Target, bacterial leucyl/phenylalanyl-tRNA--protein transferase: MGRSLRKTLKAGVYDIRWDTAFADVITACASTPRPGQDGTWITDEMLEAYVTLHELGFAHSVEAWAGGELKGGFYGVSLGAAFFGESMFAHAPDASKVAFTTAVERFQAWGFHFIDCQVETEHLARFGAEHWPRKRFLQALGRALQEPTRRGRWTEA

Starting binder, a nanobody: QVQLVESGGGSVQAGGSLRLSCAASGSTSSIRMMGWFRQAPGKEREGVAALITSSGSTYYADSVKGRFTVSLDNAKNTVYLQMNSLKPEDTALYYCAAQKLVISNYWDETYINYWGQGTQVTVSA

Structure prediction before any mutation:
């Protein structure tokens, strides 16, 4: 854990909320440049599909708030004991990192099997990125899907 | 709960090899990643190598890639670190670590659930 992140977590700079501002999170992610990509690929139809998945309790946002303002976060889809991180953004130092660290703690407590983060950023590339072989990924996914999906709003800690 | 016990540390000359072992006991079915961290004197603890228990996929720090190999014996619930071509800068206290969640491309002490007590590796010039 970096010195800046440890200090930020200890100071309680961000209020972490779940599923209170999904549309704002996905919109902010769509507007944020990403390494290795030119702009955003989210169409209005894709945005509406994710909002629908959120309303059905399958897509979730993890949000870092400070001063009543959304400063960062990420969203993804939960199926069984797996979480598929789709995108993240940060408008203030460590905002997405704090949100992610808080989310990992909850996923561990809930007994999730894995978080699949497909976006390669400087925040995610601690060890040289290694792609799961498709066969092994499908085996891990099959095991995770044997667990019930945690549908609904994740607003309570 | 899970207990992790390291062994295999010691002193070697530069260019030498060592093999570390870490036996896991207790509720080991909850473990989804296992691997190694190290801490040199006056330095932050850093990730060295990790393995996803279900798939066998491995991850390495750039500084050890090609020299170190992490492996798992599922029957014994034991993870190994084969360290070849050792350098003085590999001198550190080596810790076994286990995690209840796979986080792709991450092996960070922040998320570790269980730690071993550490085993010393000393590499002489």
């Amino acid at each position: 854990m970096g010195r800046s992140l440890r200090k930020t977590l200890k100071a309680g700079v961000y209020d972490i909320r779940w599923d209170t501002a999904f549309a704002d999170v996905i919109t902010a992610c769509a507007s944020t440049p990403r390494p290795g990509q030119d702009g955003t690929w989210i169409t209005d139809e894709m945005l509406e599909a994710y909002v629908t998945l959120h309303e059905l309790g399958f897509a979730h946002s993890v949000e870092a708030w400070a001063g009543g303002e959304l400063k960062g976060g990420f969203y993804g889809v939960s199926l069984g004991a797996a979480f598929f991180g789709e995108s993240m953004f940060a408008h203030a130092p460590d905002a997405s990192k704090v949100a992610f660290t808080t989310a990992v703690e909850r996923f561990q407590a809930w007994g999730f099997h894995f978080i699949d983060c497909q976006v390669e950023t400087e925040h995610l590339a601690r060890f040289g990125a290694e792609h799961w072989p498709r066969k092994r990924f499908l085996q891990a996914l099959g095991r995770a899907l044997q667990e019930p999906t945690r549908r609904g709003r994740w607003t309570e800690a | 709960q899970v207990q992790l016990v390291e062994s295999g540390g010691g002193s070697v000359q530069a260019g030498g090899s060592l093999r570390l072992s870490c036996a896991a006991s207790g509720s080991t079915s909850s473990i989804r990643m296992m691997g190694w961290f190290r801490q040199a004197p006056g330095k932050e603890r850093e990730g060295v190598a990790a393995l996803i228990t279900s798939s066998g996929s491995t991850y390495y720090a750039d500084s050890v890639k090609g020299r170190f190999t992490v492996s798992l014996d599922n029957a014994k619930n034991t993870v190994y670190l084969q360290m070849n071509s050792l350098k003085p800068e590999d001198t550190a206290l080596y810790y076994c670590a286990a995690q209840k969640l796979v986080i792709s491309n991450y092996w960070d002490e922040t998320y570790i659930n269980y730690w071993g007590q550490g085993t010393q590796v000393t590499v002489s010039a």

Numbering is sequential along each chain, not by an antibody scheme. The site joins a target helix carrying F100, V104 and Q108, the stretch from H113 to C117, a loop carrying L124, F127 and W132, and a helix carrying R136 and R143. The binder's CDR3 lies along target H113 to I115, and CDR2 sits near target W132.

All structures and binding outcomes here are computed, not measured. Each mutant is compared with the template, the best design so far, and its mutations carry forward only if it becomes the new template.

## Mutant 1

Predicted binding verdict, Y59N+I103W in the binder: much worse. In CDR2, N59 stays near target F127 but loses the hydrogen bond to W132. In CDR3, W103 gives up target V104 for I115 and L124, and neighbouring binder S104 loses its bond to the target C117 backbone. The indole may be too bulky, though either mutation could be responsible.

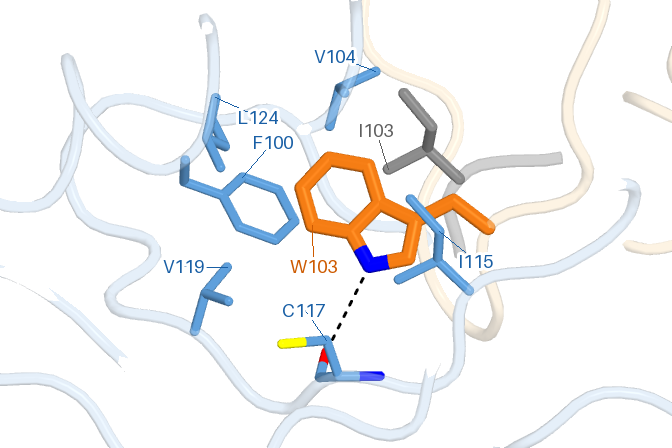
Binder I103W near target F100, V104, I115 and L124, with the old side chain gray, the new one orange and target residues blue. Here and below, any dashes link polar atoms that lie close in one sampled model; the text follows the consensus of the predictions, so the two can differ.

## Mutant 2

From what the model says, S55W+Y106R likely enhances binding. In CDR2, S55 rests only against target R136, whereas W55 also reaches F114, W132, F137 and A140. In CDR3, R106 gives up the tyrosine's contacts with target H123 and R126 and only grazes the surface. Covering a largely hydrophobic patch with an indole is the more plausible source of the gain, though the mutations arrive together. This mutant becomes the template.

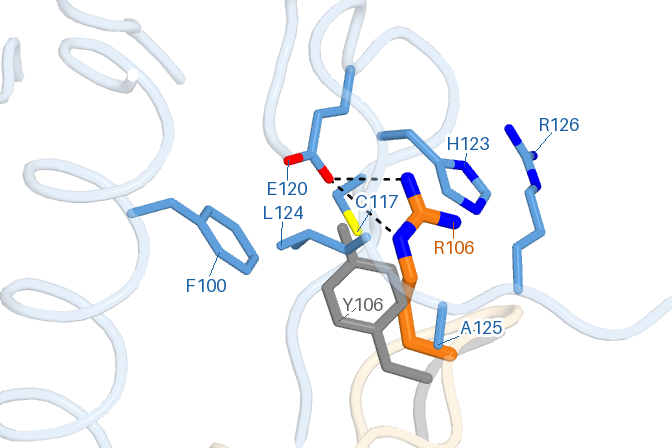
Binder Y106R near target C117, E120, H123, L124 and R126.

## Mutant 3

Put simply, L101Y+N105M is predicted to make this binder stick much less tightly. Binder L101 nestles among target V104, Q108 and F112 to I115; Y101 loses F112, H113 and F114. Binder M105 gains contact with target Q118. A rigid ring probably fits this pocket less well than a branched leucine.

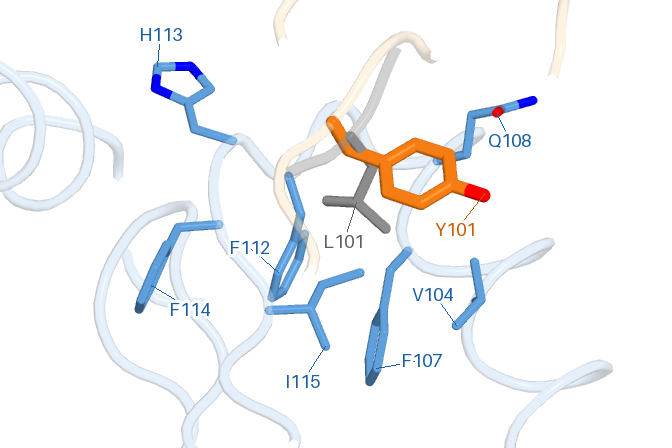
Binder L101Y beside target V104, Q108 and F112 to I115.

## Mutant 4

Once R32K+L101D is made, the predicted interaction is severely undermined. The model cannot place this mutant reliably, so its contacts are unknown. In the template, CDR1 residue R32 hydrogen-bonds to target H113 and L101 occupies a mostly nonpolar pocket, where burying a carboxylate would likely be costly.

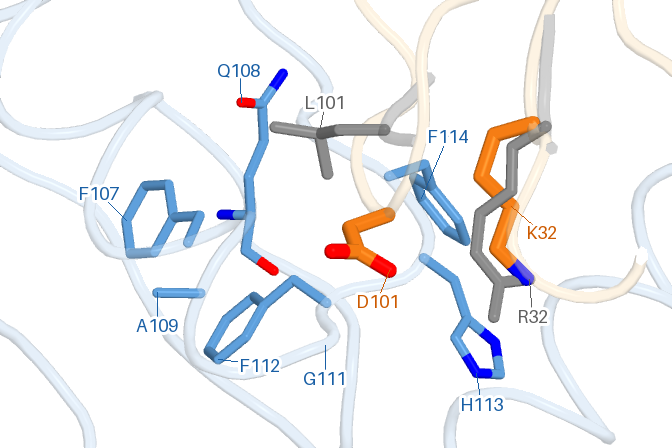
Binder L101D and R32K, laid onto the template's pose near target F107, Q108, F112 and H113.

## Mutant 5

The R32S+D108E mutant shows a loss of predicted affinity. Short S32 no longer holds target H113, while binder position 108 has no consistent partner as either acid. The lost arginine contact is the likelier cause.

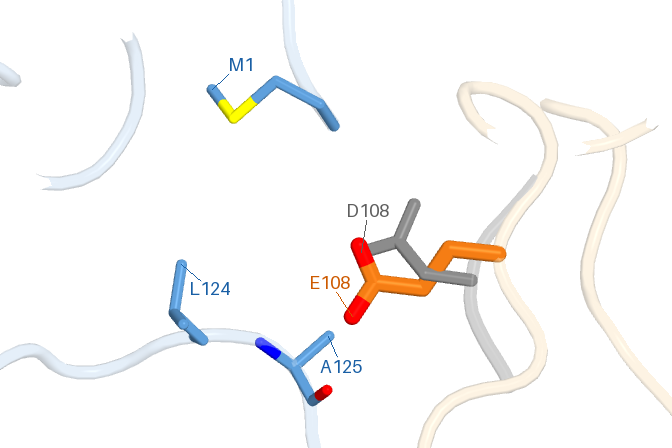
Binder D108E with target M1, L124 and A125.

## Mutant 6

Predicted binding verdict, I103F+S104F in the binder: much worse. F103 keeps target F100 and V104 and adds I115. Binder F104 trades the serine's hydrogen bonds to target D116 and C117 for contacts that include F114 and F137. The pose shifts, and binder W55 loses those same aromatics, suggesting that the rings compete for one patch.

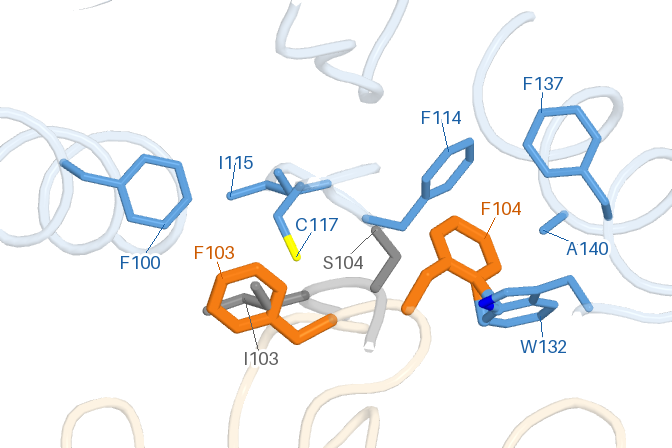
Binder S104F and I103F among target F100, F114, I115, W132 and F137.

## Mutant 7

From what the model says, R32N+S54Y likely diminishes binding. N32 bonds to target R143 instead of H113, and Y54 in CDR2 leans against R143, which the serine only brushes. Hydrogen bonds appear elsewhere, but binder W55 loses target F114 and F137, which may outweigh them.

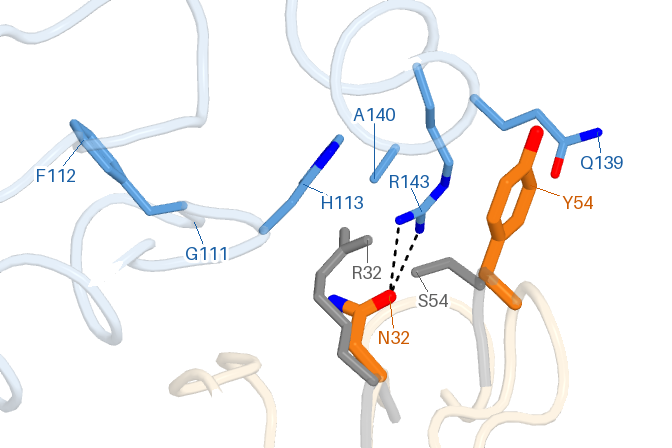
Binder S54Y and R32N near target H113, A140 and R143.

## Mutant 8

Put simply, S54A+Y111K is expected to loosen the binder's grip greatly. Binder A54 stays as marginal as the serine. In CDR3, K111 loses the tyrosine's contact with target F100 and its hydrogen bond to T101, and binder N113 lets go of target Q108. Lysine probably cannot replace a ring and hydroxyl against this helix.

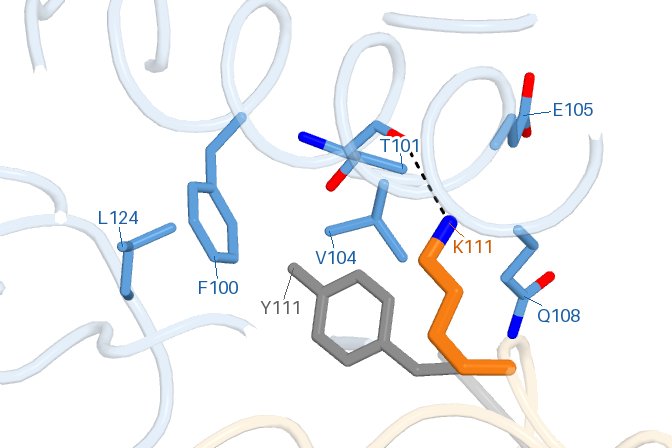
Binder Y111K against target F100, T101, V104 and Q108.

## Mutant 9

Once T110K is made, the predicted interaction stays about as in the template. This CDR3 position keeps target M1 and now also touches T101, apparently to little effect. The template keeps T110.

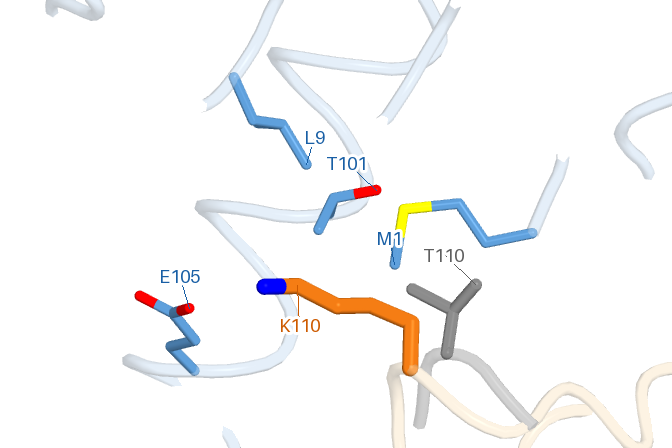
Binder T110K near target M1 and T101.

## Mutant 10

For V102I+N105S, predicted affinity falls. Binder I102 keeps the backbone hydrogen bonds to target H113 and I115 and adds contact with W132, while binder position 105 remains peripheral. Binder W55 again loses target F114 and F137, so the extra methyl may crowd it.

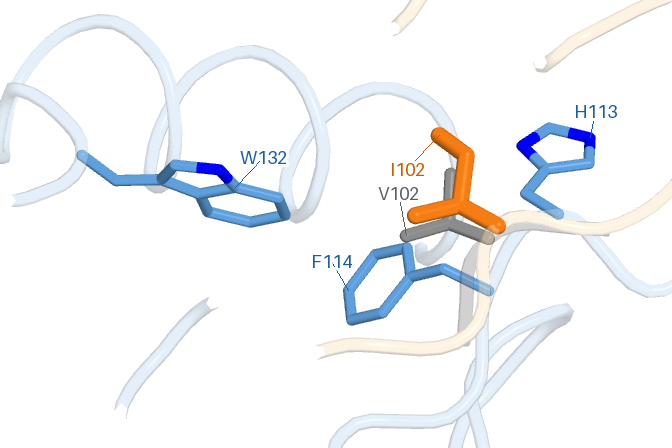
Binder V102I beside target H113, F114 and W132.

## Mutant 11

Predicted binding verdict, V102A in the binder: improved. Alanine keeps the backbone pairing with target H113 and I115 and still touches F114. Binder I103 gains target I115, though binder S104 and Y111 each lose a hydrogen bond. The contacts do not fully explain the gain; a smaller side chain may let the loop settle more comfortably. This mutant becomes the template.

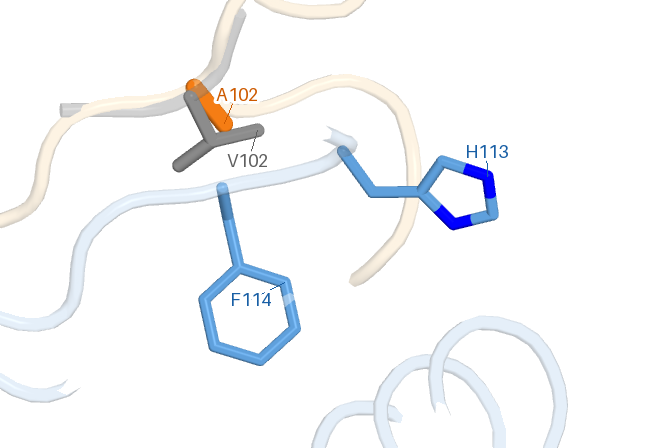
Binder V102A beside target H113 and F114.

## Mutant 12

From what the model says, S54R+W107M likely diminishes binding sharply. No dependable complex emerges. R54 would put positive charge near target R136 and R143, and M107 removes the CDR3 indole that lies against target F127. Either could be harmful.

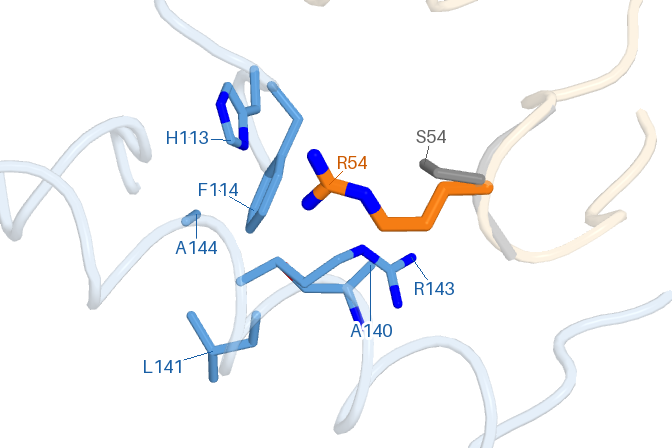
Binder S54R, laid onto the template's pose near target F114, A140 and R143.

## Mutant 13

Put simply, R106I should leave this binder sticking about as before, according to the model. In the current template, R106 touches target C117 and L124 and bonds to the V119 backbone. Isoleucine keeps the nonpolar contacts without the bond, so the charged tip seems dispensable.

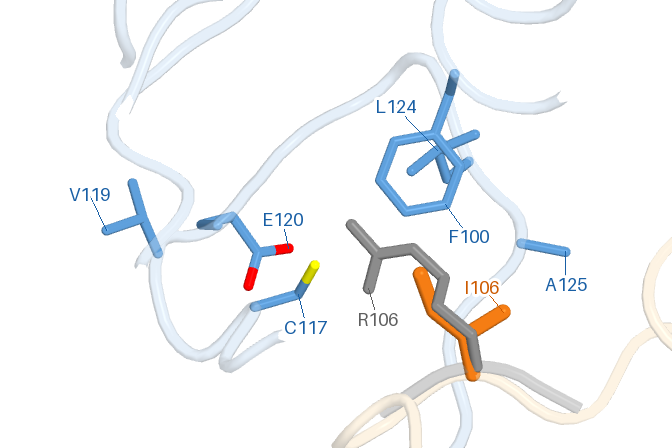
Binder R106I near target C117, V119 and L124.

## Mutant 14

Once T58N is made, the modelled interaction is undermined. In CDR2, T58 pairs backbone to backbone with target E130 and H131, and N58 loses that pairing. Beta-branched threonine favors an extended strand, so it may be holding the backbone in position.

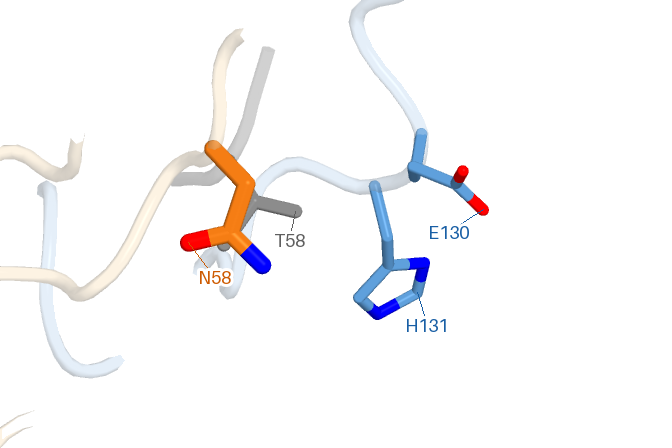
Binder T58N beside target E130 and H131.

## Mutant 15

The W55L+G56R mutant loses predicted affinity. Binder L55 keeps target W132, R136 and F137 but misses F114 and A140. Binder R56 replaces a glycine that hardly meets the target and sits close to target R136. Thinner coverage and charge repulsion may both contribute.

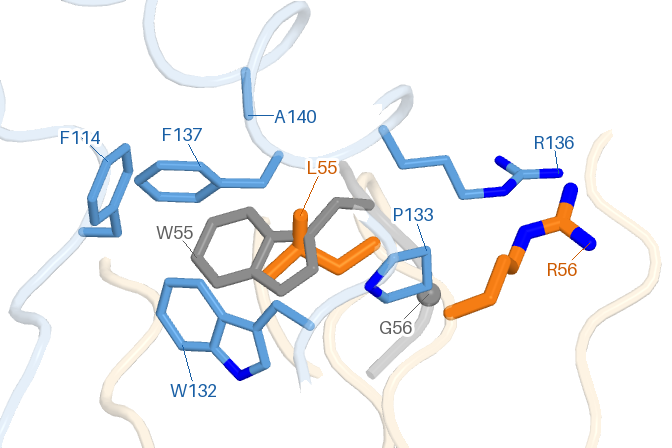
Binder W55L and G56R near target F114, W132, R136, F137 and A140.

## Mutant 16

Predicted binding verdict, R106S in the binder: roughly steady. Serine gives up target C117 and V119 and only skims L124 and F127, while binder R32 and N105 pick up hydrogen bonds. As with isoleucine, the position appears tolerant, which fits the idea that W55 drives the gain in mutant 2. R106 stays in the template.

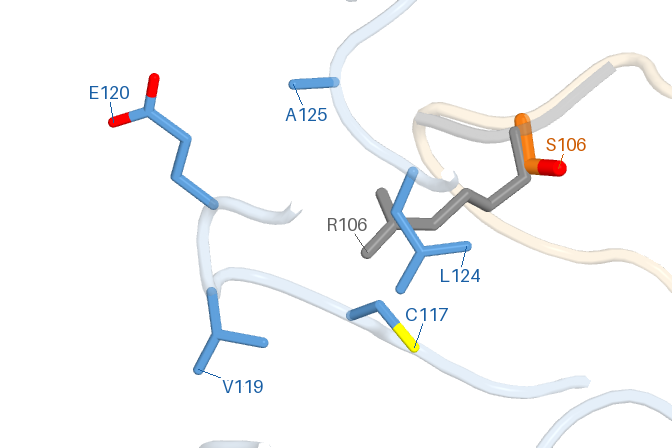
Binder R106S near target C117, V119 and L124.

## Mutant 17

From what the model says, L101F likely diminishes binding greatly. Binder F101 keeps target V104, Q108 and H113 but loses F107, F112, F114 and I115. This lone mutation shows that hydrophobicity is not enough; as with tyrosine, the ring seems unable to enter as deeply as leucine.

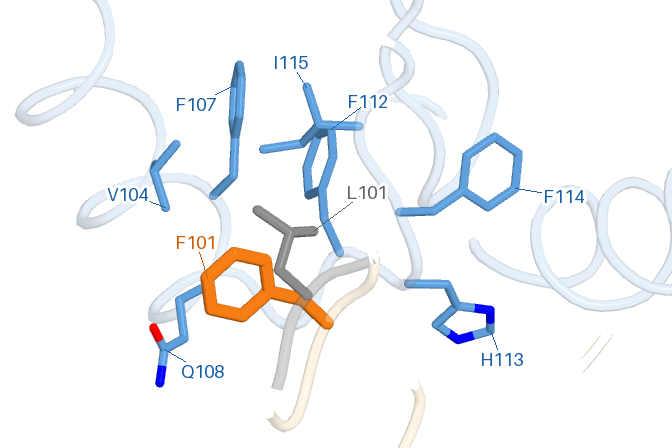
Binder L101F beside target V104, F107, Q108 and F112 to I115.

## What this target wants

The best design carries S55W+V102A+Y106R and is predicted to bind far better than the start, with a confidently modelled interface.

Final sequence: QVQLVESGGGSVQAGGSLRLSCAASGSTSSIRMMGWFRQAPGKEREGVAALITSWGSTYYADSVKGRFTVSLDNAKNTVYLQMNSLKPEDTALYYCAAQKLAISNRWDETYINYWGQGTQVTVSA

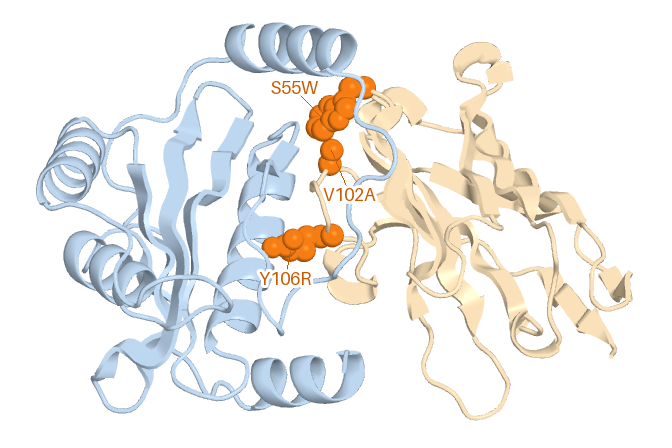
The final complex, with the target pale blue, the binder pale orange and side chains that differ from the start as orange spheres.

The predictions favor a binder that pairs its backbone with the target in two places: A102 and S104 with target H113 and I115, and T58 with target E130 and H131. The clearest preferences, each tested alone, are leucine over phenylalanine at binder 101, alanine over valine at 102 and threonine over asparagine at 58.

Paired mutations give softer support for binder W55 across the target F114, W132 and F137 patch, aliphatic I103 and aromatic Y111 against target F100 and V104, small polar S104, R32 at target H113, and W107 at target F127. Binder positions 106 and 110 tolerate the later substitutions tried.

The predictions discourage rings or an acid at binder 101, added bulk at 102 to 104 or anywhere that displaces W55, and new positive charge facing target R136 and R143.